Our target was an ABM domain-containing protein from bacteria.

Target sequence: MIVAAFKYKVNPEFQEEFEGLYSYARKHVSMIEGYDGHEVYNGENGHNMLVVYFKDKDSFLIWDEHPEHKKYKERGKTEIFESYDVSVGEVFERHTK

Starting antibody Fv, each chain numbered sequentially: VH: EVKLVESGGGLGQPGGSLRLSCATSGFTFSKQEMNWARQPPGKALEWLGFIWSVVVGDTTEYSASVKGRFTISRDNSQGILYLQMNTLRAEDSATYYCAREKGNHIAYWGQGTSVTVSS VL: DVLMTQTPLSLPVSLGDQASISCRFSQSFLHSDDNLYLEWYLQKSGQSPKLLIYKISNRYSGVPDRFSGSGSGTDFTLKISRVEAEDLGVYYCFQNLNLLLTFGGGTKLEIK

Co-folded model of the target and the binder:
């Protein structure tokens, strides 16, 4: 299982644009075979975290190289995000209740 | 106040065409995803398709039941959503609704317009 | 291709009863989270649909707290703790997760 953790803060002047791009991204990623869900956590003062799950690395790479996702990433880097931190890892251990 | 008002319904003929309109007010129309749905008399709601916002480029998505026959478009300057219905069939007889998606859920619906396709 | 099945098709009640409506998917969304885009609607006779619940369990603005949503995996439930006359009508579940947006078949809540 692959977990992609994306911490971000949206530049306030681009909030509506982010919402549109998020809607676009979530509806496309959920069509990818091997997509295993995502979680959004909205913290105080605009600090947010998006966690996306994939069954394996190949499924993650389909999304990572997806043309629509590439557009989203580029706009995030250049204008949308005030800050971001992305970590992608293979899960060694998971416990649930 | 958000308002959605459908119009253009009425009697159609099999193989014919109708165009429905959805007049909107109370929000920035161009930045919102807009949907069409329908309900045949006495039957369940059916989602038909939607159009993305200008943020993404106004592309469209359709249900398999209408793809290739129906076309969704928008006039962002007038705040009007359209449904072009071609190659009409009797099973297209329904009440047609436009709806606005905001915050990843569809909370705003018009009152609907009735389409009857004669058998 | 995701099929949604609502049960029951008809739910006769007396006012004040608790009501429970089920929505089941043909495929599992392999983990439960608050971002599974499942919505519940009420359509009263002669009216357009009204949003009650979004993302499984979040009540939309102005929806009474007698409405609650729950579920995970393939099984989701709308509960009404005490049915009032204004609650009568047809209930729909709706999936808005991906590009295959789909309504369930509906459940008619009606007086015995």

Every structure and binding outcome here was a computer prediction, with nothing measured at the bench.

## Two asparagines

We began with VL p.Asn35Thr and VL p.Asn96Ile. Versus the parent sequence, our best design so far, this variant was predicted to be a far weaker binder. VL Asn35 had rested against target His38, while VL Asn96 had hydrogen-bonded to target Lys27 and, through its backbone, Arg26. Isoleucine's side chain offered no hydrogen bond, which may have mattered, but there was no reliable pose to inspect.

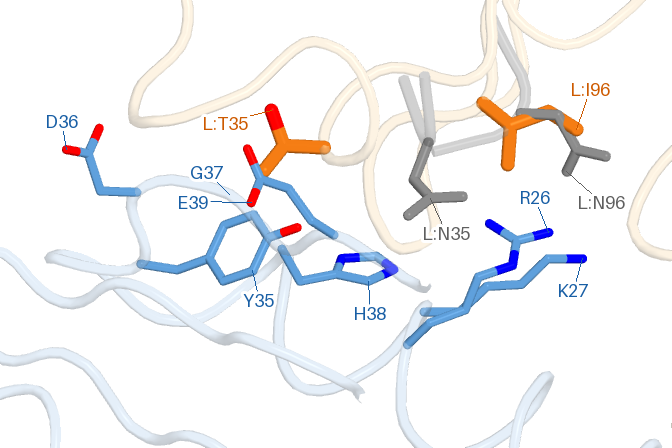
VL p.Asn35Thr and VL p.Asn96Ile laid onto the parent's pose, with old side chains gray, new ones orange, and target residues including Arg26, Lys27 and His38 blue. These views use one predicted model apiece and draw its polar contacts as dashes; the discussion ignores those that don't recur across predictions.

## Leucines to phenylalanines

Next came VL p.Leu30Phe and VL p.Leu99Phe. Judged against the parent sequence, the modelled hold was looser. Position 30 made no lasting contact either way. VL Leu99 had touched target His28 and Met31, and phenylalanine added Lys27, but neighboring VL Leu100 lost Met31. Perhaps the ring crowded the loop.

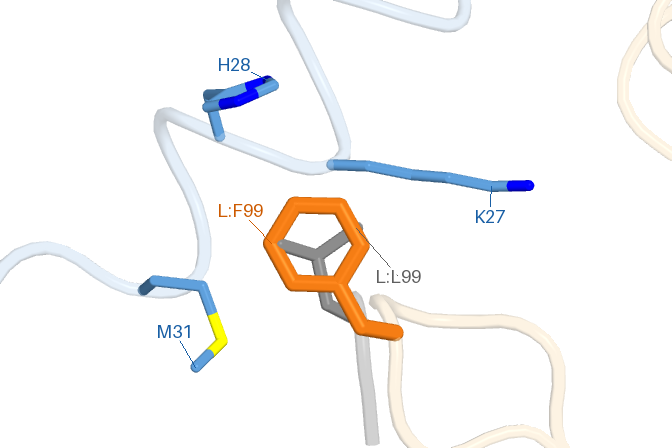
VL p.Leu99Phe beside target Lys27, His28 and Met31.

## Two isoleucines

With VL p.Tyr37Ile and VL p.Leu99Ile, the predicted complex was looser than with the parent sequence. VL Ile37 still touched target Arg26 but, lacking tyrosine's hydroxyl, lost the hydrogen bond to Tyr22. VL Ile99 traded target His28 for Lys27. VH Asn104 also left target Tyr22, so losing contact with that ring was one plausible cost.

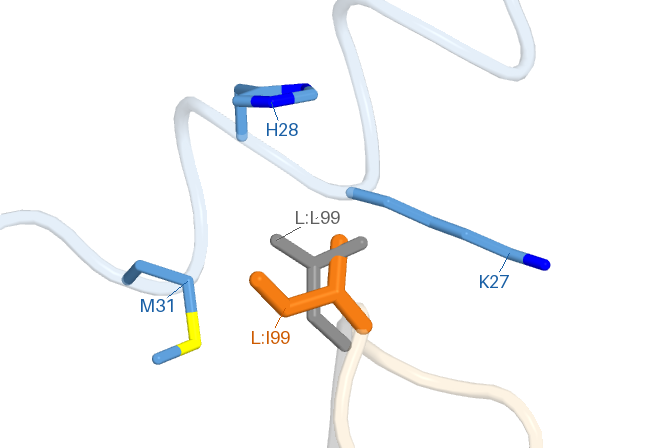
VL p.Leu99Ile beside target Lys27, His28 and Met31.

## Methionine and arginine

The variant carrying VH p.Asn104Met and VL p.Asn35Arg was computed to bind less strongly than the parent sequence. VH Asn104 had hydrogen-bonded to target Arg26, which methionine merely grazed. VL Arg35 spread beyond target His38 to Asp36, Gly37, Glu39 and Tyr53, but approached the positive Arg94. The lost bond and the repulsion may have outweighed that added surface.

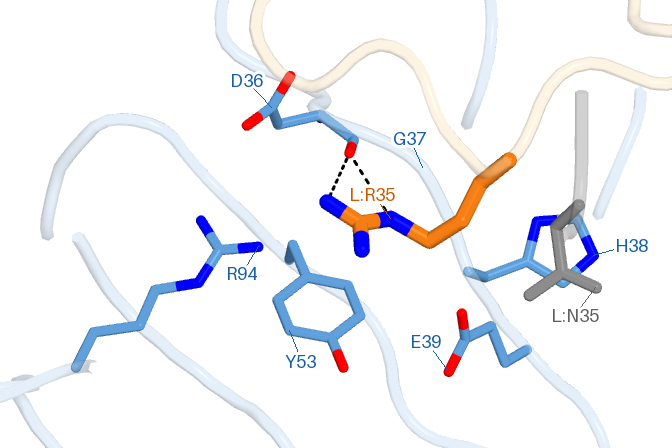
VL p.Asn35Arg near target Asp36, His38 and Arg94, with the parent laid onto the new pose.

## Two acidic residues

Then we had VH p.Glu33Arg and VL p.Asp33Gln. Versus the parent sequence, this was predicted to be a much weaker binder. VL Asp33 had sat near a like charge, target Glu39, whereas VH Glu33 had hydrogen-bonded to target Ser23 and salt-bridged to Lys27. Putting arginine opposite that lysine was the natural suspect, although the variant could not be placed with confidence.

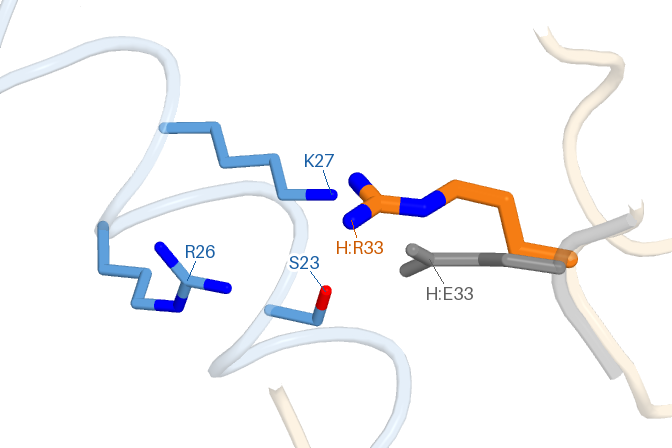
VH p.Glu33Arg laid onto the parent's pose, near target Ser23, Arg26 and Lys27.

## Arginine and glutamine

VH p.Trp52Arg and VH p.Asn104Gln gave a firmer predicted hold than the parent sequence. VH Trp52 had lain across target Ser23, Tyr24, Lys27 and His28; arginine kept Tyr24 and hydrogen-bonded to His28. VH Gln104, one carbon longer than asparagine, kept the bond to target Arg26 and also bonded to Glu19. Remember that methionine had offered length without an amide, so reach and polarity together seemed to suit this spot. We could not divide the credit, and both edits were carried forward.

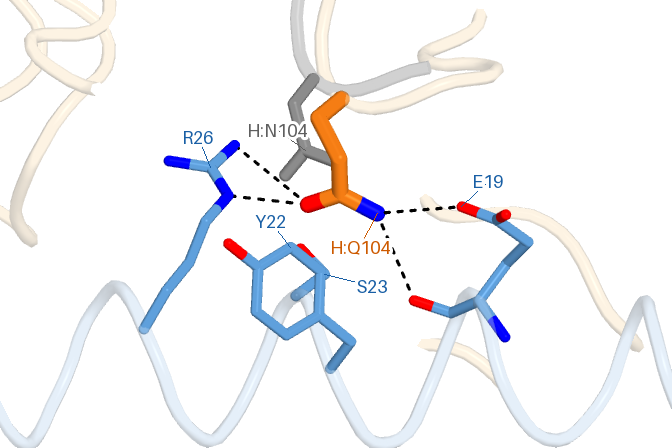
VH p.Asn104Gln beside target Glu19, Tyr22, Ser23 and Arg26.

## A valine and a tyrosine

With VH p.Val56Glu and VL p.Tyr37Phe, the complex was expected to be far looser than with the new parent sequence. VH Val56 had nestled among target Leu21, Tyr24 and Tyr72, probably a costly place to bury a charge. Phenylalanine also removed the VL Tyr37 hydroxyl that had bonded to target Tyr22. No dependable pose emerged to check either idea.

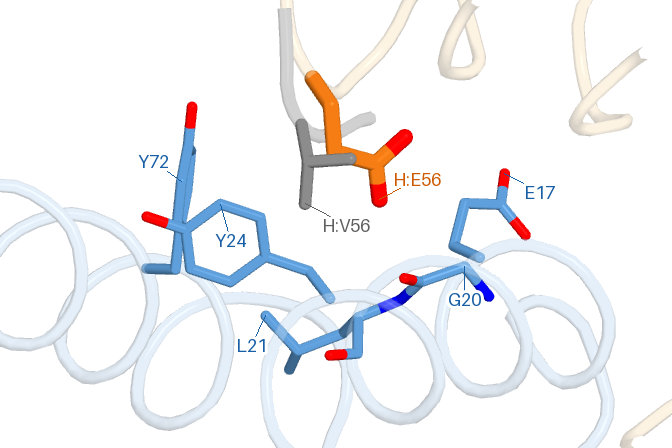
VH p.Val56Glu laid onto the parent's pose, near target Leu21, Tyr24 and Tyr72.

## Two aspartates

The variant with VL p.His31Asp and VL p.Asn98Asp was predicted to bind far less strongly than the parent sequence. VL His31 had hydrogen-bonded to target Asp36 and touched Gly37; aspartate touched only Tyr35, possibly because the two acids repelled each other. VL Asp98 lost asparagine's contact with target Met31, and VH contacts with target Glu16 and Arg75 went too.

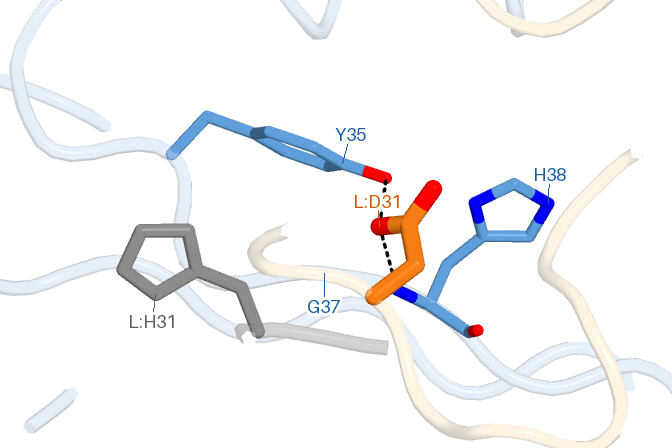
VL p.His31Asp near target Tyr35, Gly37 and His38, with the parent laid onto the new pose.

## Lysine and alanine

Next were VL p.Leu30Lys and VL p.Leu99Ala. Versus the parent sequence, this variant was the stronger predicted binder. VL Lys30 only brushed target Asp36 and Gly37. VL Leu99 had leaned on target Lys27 and Met31, whereas alanine made a backbone-to-backbone hydrogen bond with Lys27. Given the phenylalanine and isoleucine variants, a small side chain may have let this loop settle closer. Elsewhere, target Glu19 lost a hydrogen bond from VH Gln104 but gained a salt bridge with VH Lys102. Both edits were kept.

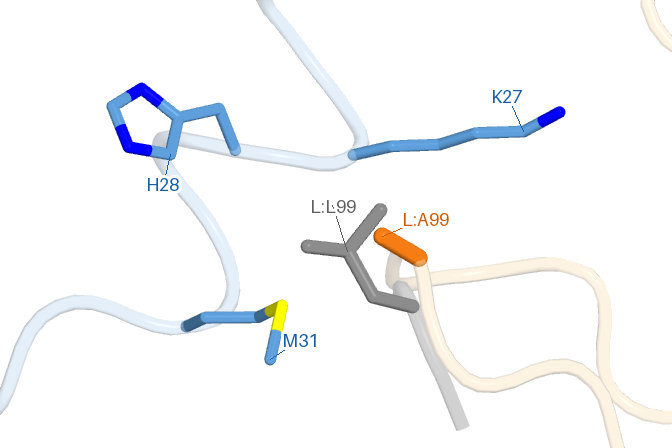
VL p.Leu99Ala beside target Lys27, His28 and Met31.

## Two small residues

VH p.Gly57Ala and VL p.Ala99Asp followed, and against the updated parent sequence the modelled hold was looser. VH Gly57 had skimmed target Tyr72, and alanine found no stable partner. VL Asp99 lost the backbone bond to target Lys27, the pose shifted, and VH Glu33 let go of target Ser23. Position 99 may have needed to be uncharged as well as small.

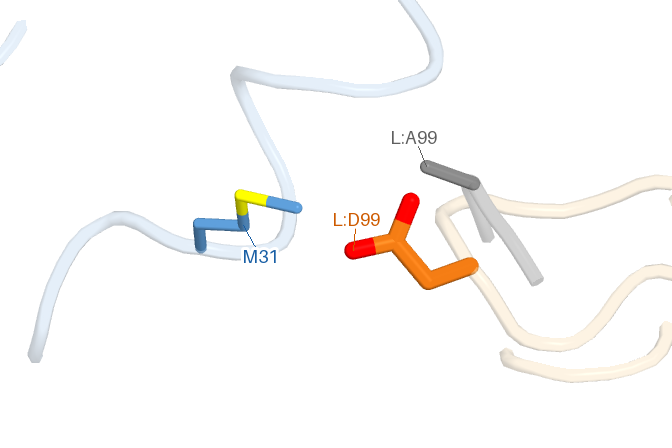
VL p.Ala99Asp near target Met31, with the parent laid onto the new pose.

## A hydroxyl and an amide

With VH p.Phe50Tyr and VH p.Gly103Asn, the predicted complex was about as tight as with the parent sequence. Either ring at VH position 50 rested on target Lys27, and either residue at 103 hardly reached target Glu19. The added polar groups apparently found nothing to do, and neither edit was kept.

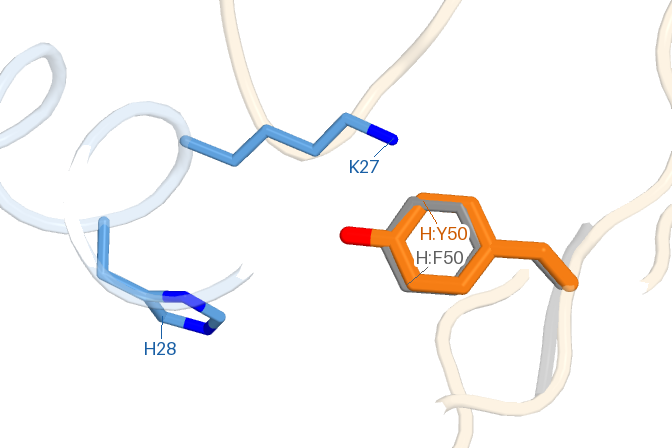
VH p.Phe50Tyr beside target Lys27 and His28.

## Histidine and serine

The variant bearing VL p.Ser32His and VL p.Asn96Ser was computed to bind less strongly than the parent sequence. VL Ser32 had scarcely met the target, while histidine reached its Met1, Asp36 and Tyr53. But VL Ser96 bonded only to target Arg26, giving up Lys27, and VH lost hydrogen bonds to target Glu16 and Arg75. Gains on one side may have unsettled the other.

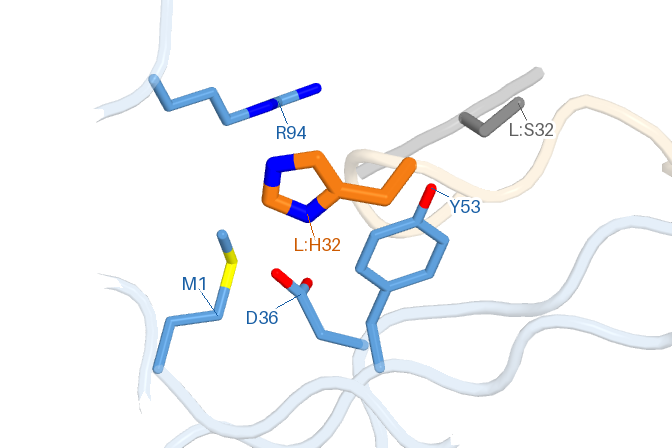
VL p.Ser32His near target Met1, Asp36 and Tyr53, with the parent laid onto the new pose.

## Leucine and histidine

Then came VH p.Glu33Leu and VH p.Ser53His. Versus the parent sequence, this was a far weaker predicted binder. VH His53 reached target Glu17 and Leu21, where serine had only grazed Gly20. VH Leu33, however, could keep neither glutamate's hydrogen bond to target Ser23 nor its salt bridge to Lys27. Together with the earlier arginine variant, that suggested the acid here was important.

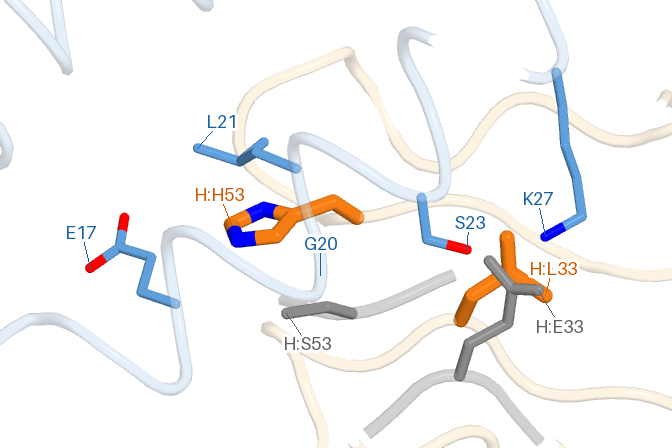
VH p.Ser53His and VH p.Glu33Leu near target Glu17, Leu21, Ser23 and Lys27.

## Aspartate and valine

With VH p.Gly57Asp and VL p.Ser32Val, the modelled hold was firmer than that of the parent sequence. Where glycine had hardly touched target Tyr72, VH Asp57 hydrogen-bonded to it and formed salt bridges with Lys71 and Arg75. Alanine had found nothing there, so matching the charge of this basic patch probably helped. VL Val32 also settled against target Gly37 and may have contributed. Both edits were carried forward.

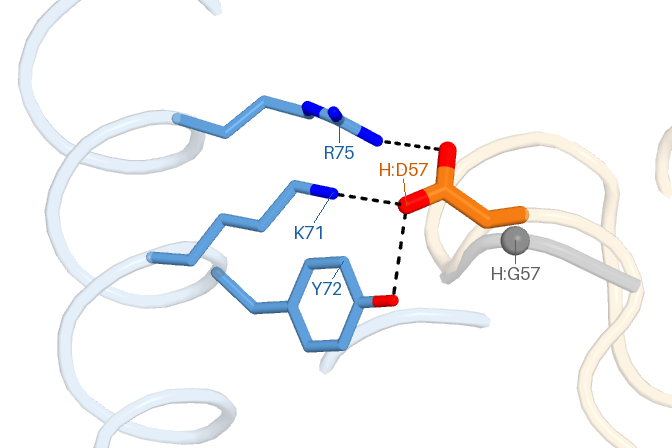
VH p.Gly57Asp beside target Lys71, Tyr72 and Arg75.

## Lysine and glutamine

For VH p.Val54Lys with VL p.Asn98Gln, the predicted complex was about as tight as with this new parent sequence. VH Lys54, like valine, only skirted target Arg75. VL Gln98 kept target Met31 and added a hydrogen bond to the Ser30 backbone, but VL Leu100 and Leu101 lost their packing, perhaps cancelling the gain. The parent sequence stayed.

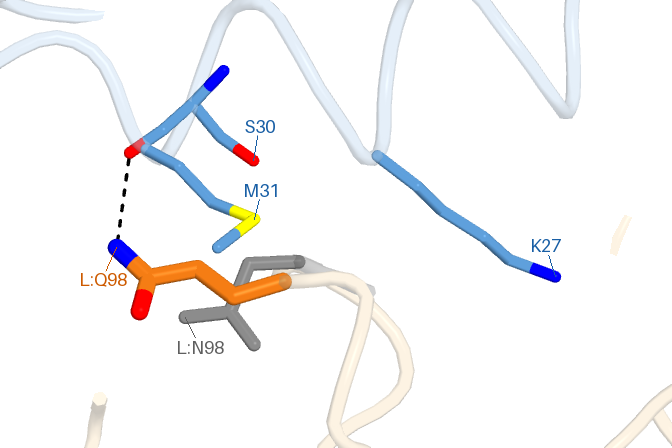
VL p.Asn98Gln beside target Lys27, Ser30 and Met31.

## A histidine and an asparagine

The variant with VL p.His31Arg and VL p.Asn98Gln was expected to bind about as strongly as the parent sequence. VL Arg31 retained histidine's backbone bond to target Asp36 and added one to His38, but came near the like charge of Arg94. VL Gln98 repeated its earlier trade. Gains and losses seemed to balance, and neither edit was kept.

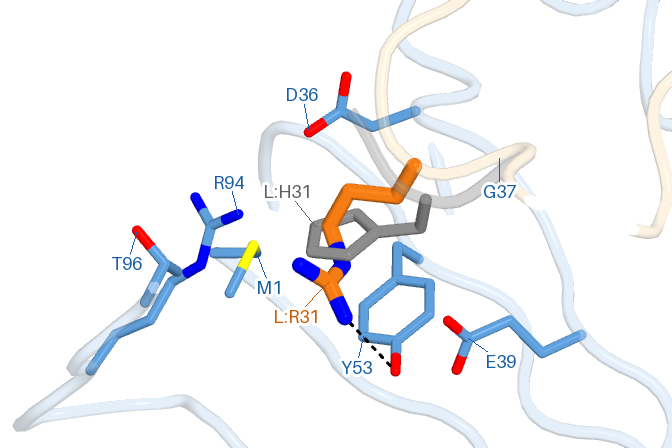
VL p.His31Arg near target Met1, Asp36, Tyr53 and Arg94.

## What the target wanted

So where did that leave us? The best design carried VH p.Trp52Arg, p.Gly57Asp and p.Asn104Gln, with VL p.Leu30Lys, p.Ser32Val and p.Leu99Ala. It was predicted to bind far better than the start, with a confidently modelled interface.

Its sequence was: VH: EVKLVESGGGLGQPGGSLRLSCATSGFTFSKQEMNWARQPPGKALEWLGFIRSVVVDDTTEYSASVKGRFTISRDNSQGILYLQMNTLRAEDSATYYCAREKGQHIAYWGQGTSVTVSS VL: DVLMTQTPLSLPVSLGDQASISCRFSQSFKHVDDNLYLEWYLQKSGQSPKLLIYKISNRYSGVPDRFSGSGSGTDFTLKISRVEAEDLGVYYCFQNLNALLTFGGGTKLEIK

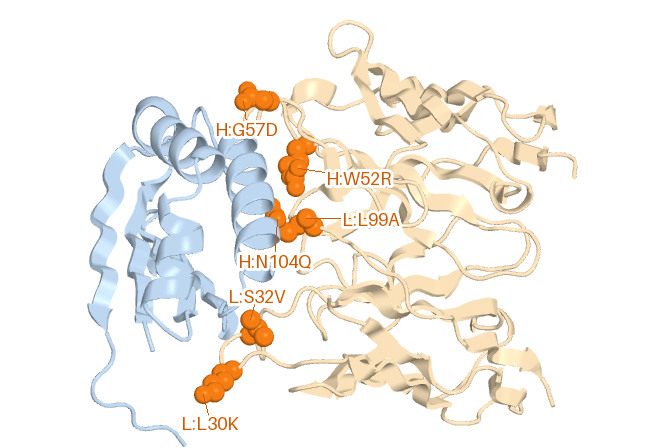
The final complex, with the target pale blue, the binder pale orange, and side chains differing from the start as orange spheres.

Because edits always came in pairs, our lessons about single positions remained inferences. On VH, the predictions favored acids facing the target's basic residues: Glu33 and Glu101 at target Lys27, the latter also at Arg26, and Asp57 at target Lys71 and Arg75. In return, VH Lys31 and Lys102 met the acidic patch of target Glu16, Glu17 and Glu19. Long hydrogen-bonding side chains suited VH positions 52 and 104, and a compact hydrophobic one suited 56.

On VL, the predictions favored Tyr37 with its hydroxyl toward target Tyr22, Asn96 with its amide toward target Lys27, and a small, neutral residue at 99. Histidine or arginine served at 31, with valine beside it at 32.

What they disfavored was replacing VH Glu33, stripping hydrogen-bonding groups from those polar sites, putting acids at VH 56 or VL 31, and adding bulk or negative charge at VL 99. Touching more of the target was not enough: predicted binding improved when new contacts suited the local chemistry and the bonds around target Arg26 and Lys27 survived.